Mutating a minibinder against a Streptomyces universal stress protein

The target is a universal stress protein from Streptomyces, or possibly one domain of it.

Target sequence: MIVLGSRKLSARQELFTAASVALPVTAHAHCPVVVVREWEHTVVAEPYLVVGVDGSPASQAAVDFAFEEAELRGAQVRALSVWQRPLLGVLDEEKALGECRETLYEAVAGRRESHPDVALHHEVMTGHPVEVLVRESQHALALVTGTRGLGGFAGMLLGSVSQGALHHAQCPVVTVPARDDRPSPPPH

Starting binder: HKKKKEKYFFVKGTRKRKGGESLPFIVFFFPRNDDDDDDDVLERIERFLYRFFGKNLESFEVFQ

Modelled complex:
């Protein structure tokens, strides 16, 4: 007989409720917001921060935050970009992944120069962005996200990745607004 | 179907950036164990804040 189901359901309800309480503040904050649910969260001996990167202004602010905190803590940065295969597919998957790798490299390049002592790992992964980021941050000091990504538009205050991280992550979640404290239009 | 009000603690504080600039932050804490003493929770919050922000933590206020 397995009893894990009742514990999982309780944990899921707590994560959902915590995200609902934090969402209004996170959506409008002009500063980083940290949400902590697992207070005895165990980190590994070589500490690291995970930051989700998509090239958006808010993800750039998240990268900046992650490097600053990693330097102060002697932690590594794991900068991850998650490519989600479109429902209808693409003609050349390796080209799409290559473009994603270039975007990720450009997002971290200047921070490597300003934080040369911070160990950096950067990688493009495939899958659902929230699932991948939550999985990869399971034992991290924190999962760092921008408040919204490239798909943001005028009037959008909090993106699907940051909402998903707030609902599902098992480590502290940091949401970082863009340095400009007004909503940004979409890149195009 | 209504959800019970989540018990949580709200922290406003400041941290110091390299170069001396004071930066604000917000933290939400959602205790998992409803049986915990509130004094134990406050001690754990303080411990987390010092672990998370380290020597750059300037000030903070805890609200419930």
């Amino acid at each position: 007989m397995i009893v894990l189901g009742s514990r999982k359901l309780s944990a899921r309800q707590e994560l959902f409720t915590a995200a609902s309480v934090a969402l209004p503040v996170t959506a409008h904050a002009h500063c980083p917001v940290v949400v902590v649910r697992e207070w005895e969260h165990t980190v590994v001996a070589e500490p690291y921060l995970v930051v989700g990167v998509d090239g958006s202004p808010a993800s750039q602010a998240a990268v900046d935050f992650a490097f600053e905190e990693a330097e102060l803590r002697g932690a590594q940065v794991r900068a991850l970009s998650v490519w989600q295969r479109p429902l209808l597919g693409v003609l050349d998957e390796e080209k799409a992944l290559g473009e994603c790798r270039e975007t990720l490299y450009e997002a971290v390049a200047g921070r490597r120069e300003s934080h040369p002592d911070v160990a950096l790992h950067h990688e493009v992964m495939t899958g659902h962005p929230v699932e991948v980021l939550v999985r990869e941050s399971q034992h991290a000091l924190a999962l760092v996200t921008g408040t919204r990504g490239l798909g943001g538009f005028a009037g959008m205050l909090l993106g699907s990745v940051s909402q998903g991280a707030l609902h599902h992550a098992q480590c502290p979640v940091v949401t970082v607004p863009a340095r400009d404290d007004r909503p940004s239009p979409p890149p195009h | 179907h209504k959800k019970k009000k989540e018990k949580y603690f709200f922290v406003k504080g400041t941290r110091k950036r390299k170069g001396g600039e004071s930066l604000p932050f917000i933290v939400f804490f959602f205790p998992r164990n409803d049986d915990d003493d509130d004094d134990d929770v406050l001690e754990r919050i303080e411990r987390f804040l010092y672990r998370f922000f380290g020597k750059n933590l300037e000030s903070f206020e805890v609200f419930q």

Every structure and outcome here comes from computational prediction, and none has been measured in an experiment.

1. The first mutation is Val41Asn, at a position in the binder's helix that rests against target Trp39. The design ranks far higher and becomes the incumbent. Asn41 makes no steady target contact, but the pose shifts: binder Phe29 moves from target Trp39 to Glu38, and binder Phe30 and Arg32 form backbone hydrogen bonds with that glutamate. The benefit is probably indirect, with the binder's second strand pairing further along the target.

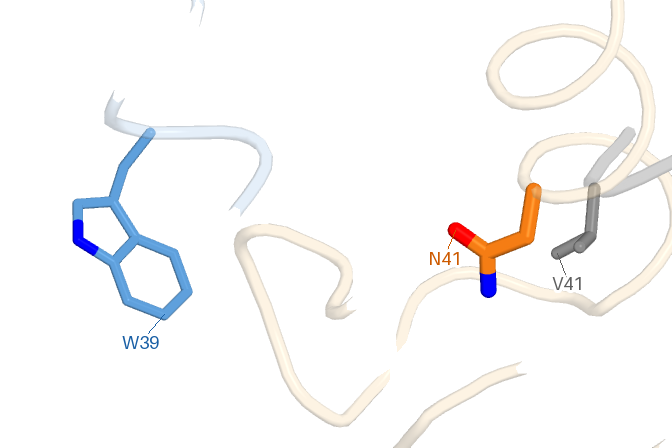
Val41Asn beside target Trp39, with the old side chain in gray, the new one in orange and target residues in blue. Here and below, any dashes link polar atoms that lie close in one sampled model; the text follows the consensus of the predictions, so the two can differ.

2. Asp38Phe replaces a binder helix residue that has no steady target contact. The modelled interaction gets much weaker, and Asp38 stays. The phenylalanine finds no partner either, while the binder shifts back toward target Trp39 and its Phe30 loses the backbone bond to target Glu38. Undoing that pairing may be the cost.

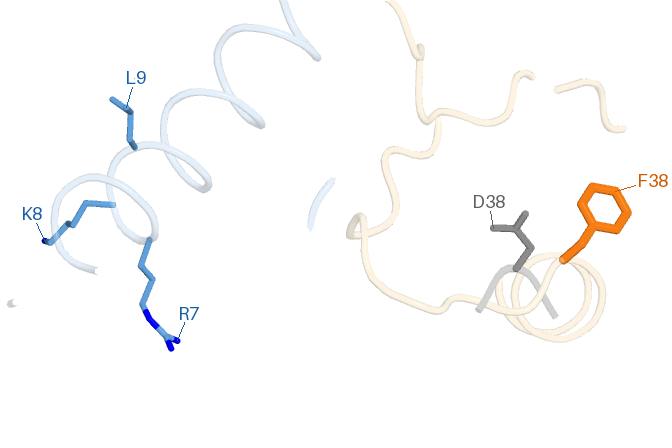
Asp38Phe with target Arg7, Lys8 and Leu9.

3. Phe30Leu, Arg32Lys, Leu42Phe and Phe63His come together. Binder Phe30 lies against target Ala18, Val21, Val35 and Arg37, and Arg32 hydrogen bonds to target Glu38; the other two have no steady contacts. This design ranks lower and is dropped. In a shifted pose, Leu30 keeps much of the packing but loses target Val21, and neither it nor Lys32 bonds to Glu38. Either loss could matter, though no mutation is isolated.

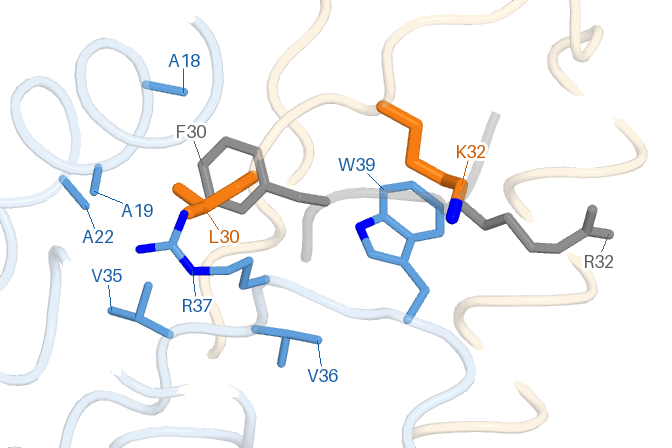
Phe30Leu and Arg32Lys near target Ala18, Val35, Arg37 and Trp39.

4. Lys3Arg and Pro31Glu alter two binder loop residues. Lys3 has no steady contact, and Pro31 only grazes target Glu38 and Trp39. Predicted binding is weaker, so the incumbent stands. Arg3 stays free and Glu31 merely brushes Trp39, but the pose moves and binder Phe30 again loses its bond to Glu38. Perhaps the proline's rigidity holds the strand's end in place, or the new acid is unwelcome near the target's glutamate.

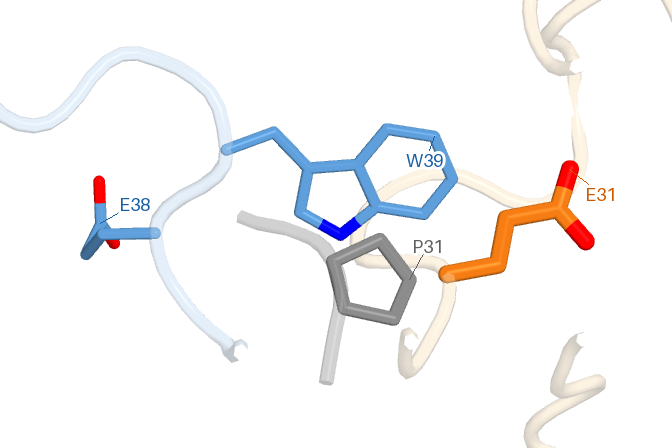
Pro31Glu beside target Glu38 and Trp39.

5. The binder now takes Tyr8Phe, Phe28Leu, Arg32Lys and Asn56Arg. Tyr8 touches target Val21, and Phe28 sits among target Val21, Ala22, Val25, Val33 and Val35. Arg32 holds target Glu38, while Asn56 leans on target Leu72. The design is predicted to bind more tightly, and all four mutations carry forward. Phe8 still meets Val21, Leu28 keeps the strand pairing and most of the packing, and Lys32 adds contact with target Trp39. Arg56 gains a salt bridge to target Glu69. A smaller side chain in the hydrophobic patch and a positive charge beside an acidic helix are both plausible contributors.

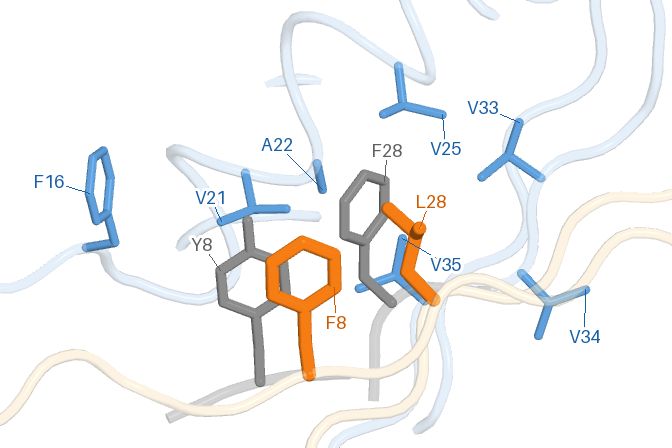
Phe28Leu and Tyr8Phe near target Val21, Ala22, Val25, Val33 and Val35.

6. Next are Glu6Arg, Arg15Lys, Phe25Thr and Leu28Glu. Binder Glu6 lightly touches target Thr17, Ala18 and Trp39, Arg15 rests on target Phe65, Phe25 skims target Cys31 and Pro32, and Leu28 occupies the valine-rich patch. The design ranks far lower and is discarded. No reliable pose emerges, so new contacts cannot be read. Leu28Glu is the leading suspect, since burying a carboxylate among valines is usually expensive.

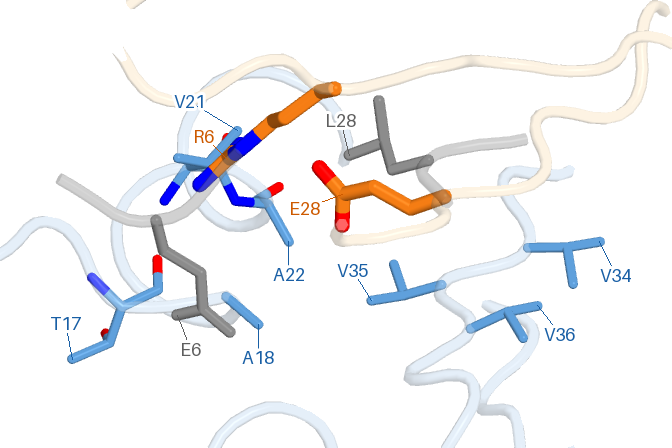
Leu28Glu and Glu6Arg laid onto the incumbent's pose, near target Thr17, Ala18, Val21, Ala22 and Val35.

7. Val27Leu lengthens a side chain on the binder's second strand that contacts target Val34. The ranking is essentially unchanged, and Val27 is retained. Leucine reaches target Val36 as well, so there appears to be room here but little reward for filling it.

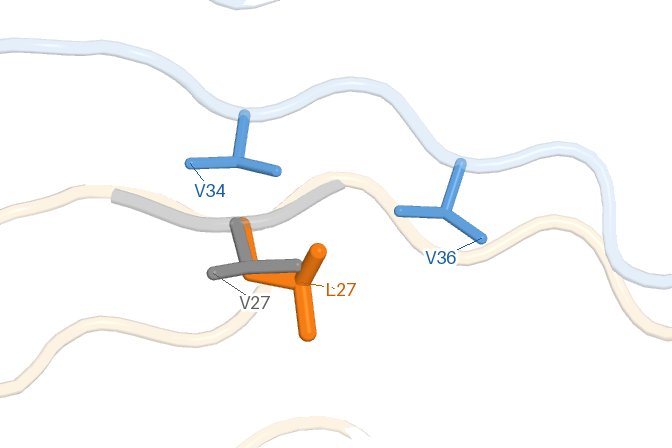
Val27Leu with target Val34 and Val36.

8. This design combines Glu6Asp, Leu28Phe, Lys32Arg and Phe52Tyr. Binder Glu6 has only glancing contacts, Leu28 fills the hydrophobic patch, Lys32 bonds to target Glu38, and Phe52 packs against target Val34, Phe65 and Ala142. The modelled interaction weakens sharply, leaving the incumbent in place. The pose shifts, and although Phe28 reaches target Val21, Arg32 lacks the hydrogen bond and Tyr52 trades its hydrophobic partners for target Arg73. A hydroxyl may suit that nonpolar site poorly, but the two reversions could also contribute.

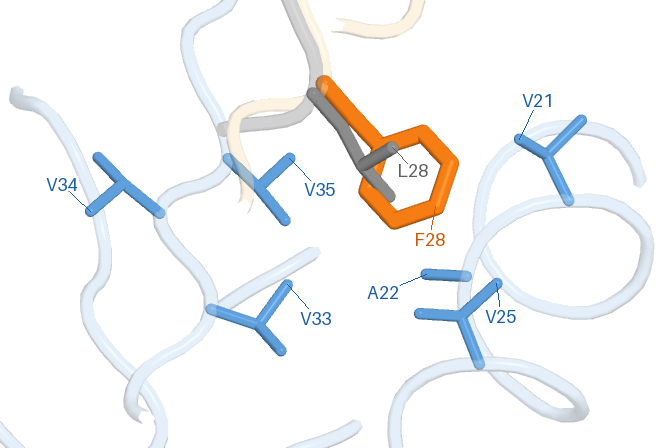
Leu28Phe among target Val21, Ala22, Val25, Val33 and Val35.

9. Arg15Phe is paired with Asp38Phe. Binder Arg15 lies on target Phe65, and Asp38 has no steady partner. The design ranks higher and takes over as incumbent, with both mutations. Phe15 only brushes Phe65, and Phe38 grazes target Leu9 and Ser10, which does little to explain the gain, though the pose does shift. Asp38Phe alone ranked far lower in design 2, so either its effect depends on the surrounding sequence or Arg15Phe outweighs it.

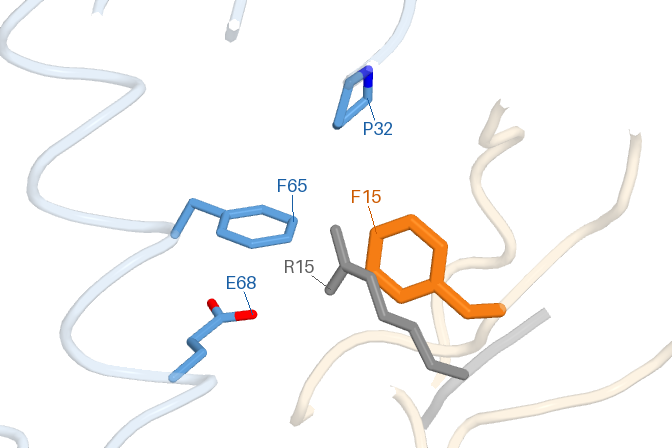
Arg15Phe near target Pro32, Phe65 and Glu68.

10. Phe52Tyr and Phe60Tyr each add a hydroxyl to a binder ring. Phe52 now contacts target Val34, Phe65 and Glu69, while Phe60, on the third strand, lies over target Gly5. Much weaker binding is predicted, and both phenylalanines stay. Tyr52 keeps its neighbours and adds target Arg73, but Tyr60 has no steady contact. Phe52Tyr also featured in design 8, which suggests a poorly accommodated hydroxyl, yet the loss at position 60 could be responsible here.

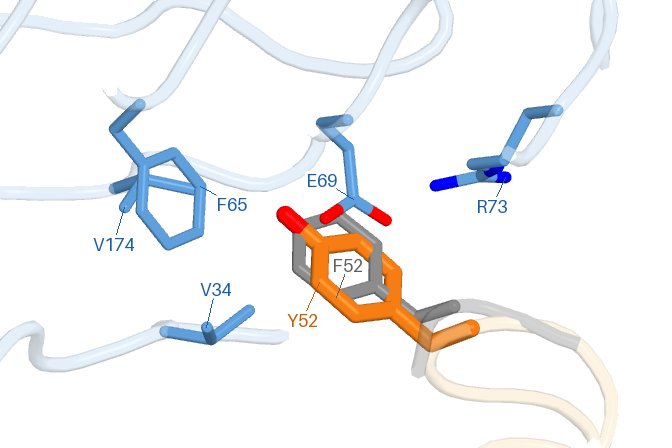
Phe52Tyr with target Val34, Phe65, Glu69 and Arg73.

11. The mutations are Lys3Glu, Arg17Phe, Pro24Lys and Phe29Leu. Binder Lys3 skims target Thr17, and Arg17 forms a salt bridge with target Glu68, though it lies near the like charge of target Arg179. Pro24 sits on target Cys31, and Phe29 on target Val36 and Glu38. The design falls far below the incumbent and is set aside. Glu3 meets Thr17, but Phe17 cannot form the salt bridge, Lys24 loosens from Cys31, and Leu29 turns from Glu38 to Trp39. Binder Phe30 and Lys32 also lose their bonds to Glu38, so the damage may have several sources.

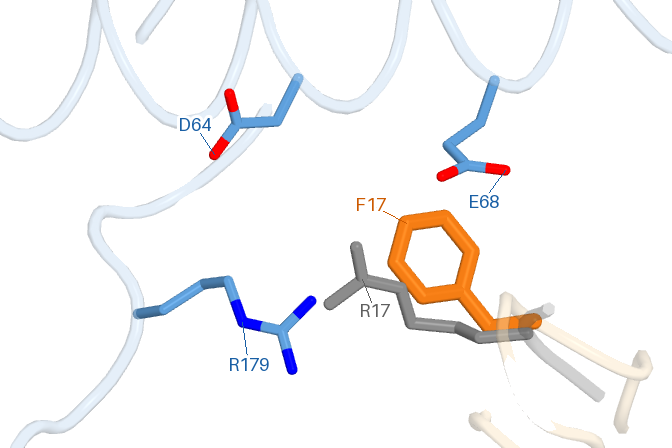
Arg17Phe near target Asp64, Glu68 and Arg179.

12. Leu42Val and Tyr50Lys both fall in the binder's helix, where Leu42 grazes target Arg7 and Leu9 and Tyr50 has no steady contact. The modelled interaction is about as strong as before, and the incumbent is kept. Neither replacement engages the target, consistent with these positions being peripheral.

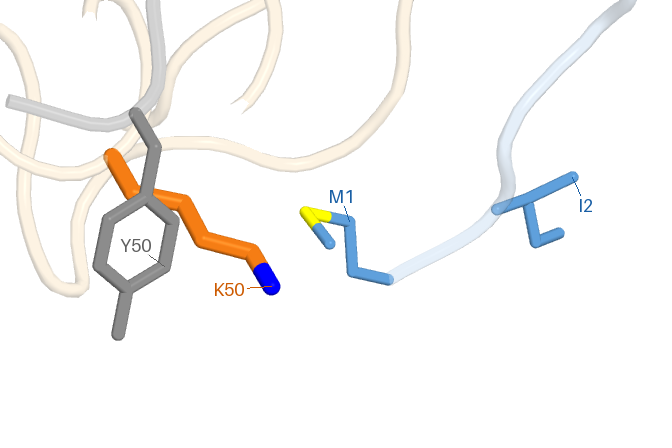
Tyr50Lys with target Met1 and Ile2.

13. Glu6Ile comes with Arg51Ala. In the incumbent, binder Glu6 pairs its backbone with target Phe16 and touches target Trp39, while Arg51 lies against target Arg73. The design ranks about level and is not adopted. In a shifted pose, Ile6 loses its contacts, and Ala51 makes a backbone hydrogen bond to Arg73. Neither original side chain seems essential, unless the effects cancel.

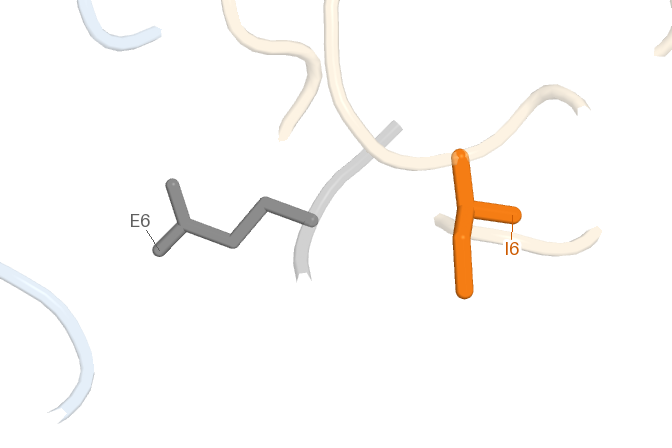
Glu6Ile, with the old binder laid onto the new pose and no target residue close enough to draw.

14. Leu28Phe and Lys32Arg return, alongside Glu46Lys and Tyr50Arg. Binder Leu28 sits in the hydrophobic patch, Lys32 holds target Glu38 and Trp39, Glu46 forms a salt bridge with target Arg7, and Tyr50 is free. The design is predicted to bind far more weakly and is dropped. The pose shifts, yet Phe28 and Arg32 keep the same partners, and Arg50 finds none. Lys46 loses Arg7, as expected of a charge reversal. That is the clearest local explanation, although the same reversions also accompanied the fall in design 8.

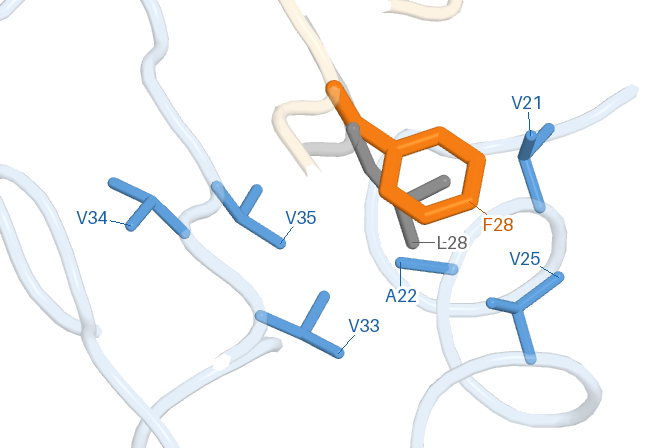
Leu28Phe against target Val21, Ala22, Val25, Val33 and Val35.

15. Glu6Asp, Arg17Trp, Phe38Leu and Arg51Lys are made together. Binder Glu6 pairs with target Phe16, Arg17 bridges to target Glu68, Phe38 brushes target Leu9 and Ser10, and Arg51 contacts target Arg73. The ranking drops steeply, so none is kept. Asp6 touches the target without the backbone pairing, Leu38 loses contact, and Lys51 is left just grazing Arg73. Trp17 lies on target Phe65 and Glu68 without a salt bridge, and in the shifted pose binder Lys18 loses its own bridge to target Glu71. As in design 11, aromatic packing may be a poor substitute for charge pairing here.

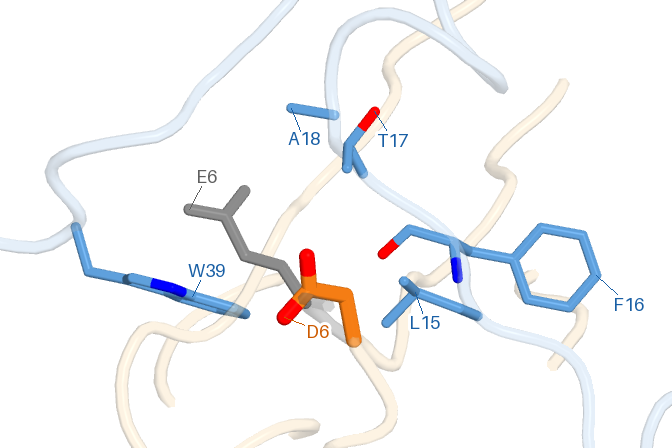
Glu6Asp near target Leu15, Phe16, Thr17, Ala18 and Trp39.

16. Phe8Tyr restores the starting residue on the binder's first strand, where Phe8 contacts target Phe16 and Val21. Predicted binding hardly changes, and Phe8 remains. Tyr8 keeps Val21 but not Phe16. Either ring seems acceptable, which suggests that the gain in design 5 came mainly from its other mutations.

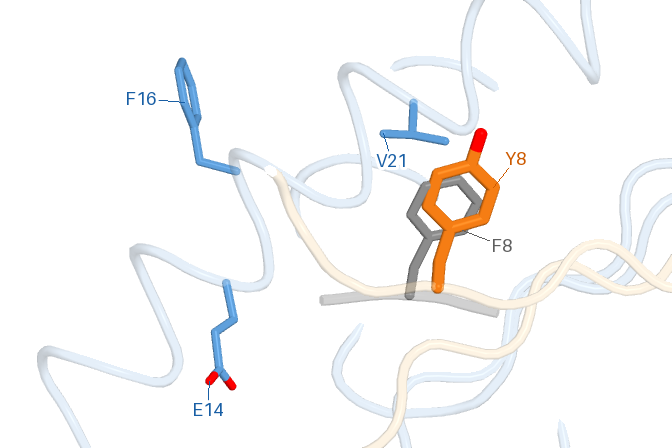
Phe8Tyr with target Glu14, Phe16 and Val21.

The best design overall is design 9, which ranks far above the start and has a confidently predicted interface. It carries Tyr8Phe, Arg15Phe, Phe28Leu, Arg32Lys, Asp38Phe, Val41Asn and Asn56Arg.

Final binder: HKKKKEKFFFVKGTFKRKGGESLPFIVLFFPKNDDDDFDDNLERIERFLYRFFGKRLESFEVFQ

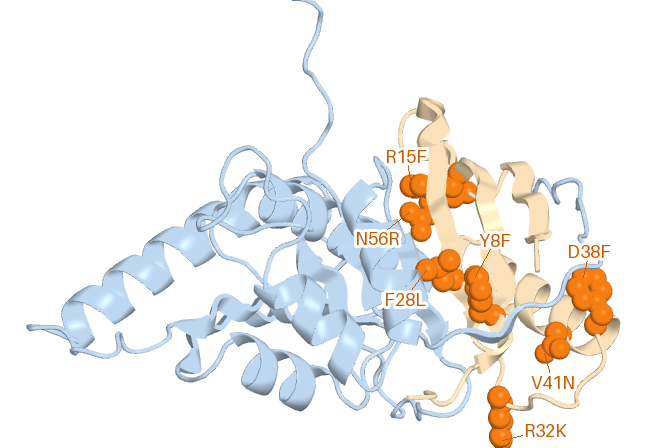
The final complex, with the target in pale blue, the binder in pale orange and side chains that differ from the start as orange spheres.

The predictions favor a binder whose second strand pairs with the target backbone from Pro32 to Glu38, through binder Ile26, Leu28 and Phe30, with Lys32 securing the end. That strand needs hydrophobic side chains against target Ala18, Val21, Ala22, Val25, Val33 and Val35. The best design uses leucine at 28 and phenylalanine at 30, with Phe48 and Phe52 covering target Val34 from the helix. Asparagine is favored over valine at binder position 41, apparently through its effect on the pose.

Around this core, the models favor complementary charges: binder Arg17, Lys18 and Arg56 facing target Glu68, Glu69 and Glu71, and binder Glu46 facing target Arg7. Binder positions 8, 27, 42 and 50 tolerate the alternatives tried in designs 7, 12 and 16. The changes to avoid, each inferred from designs with several mutations, are a charge at 28, an aromatic at 17, a positive residue at 46, tyrosine at 52 or 60, and disturbances around 29 to 32 that break the backbone pairing with target Glu38.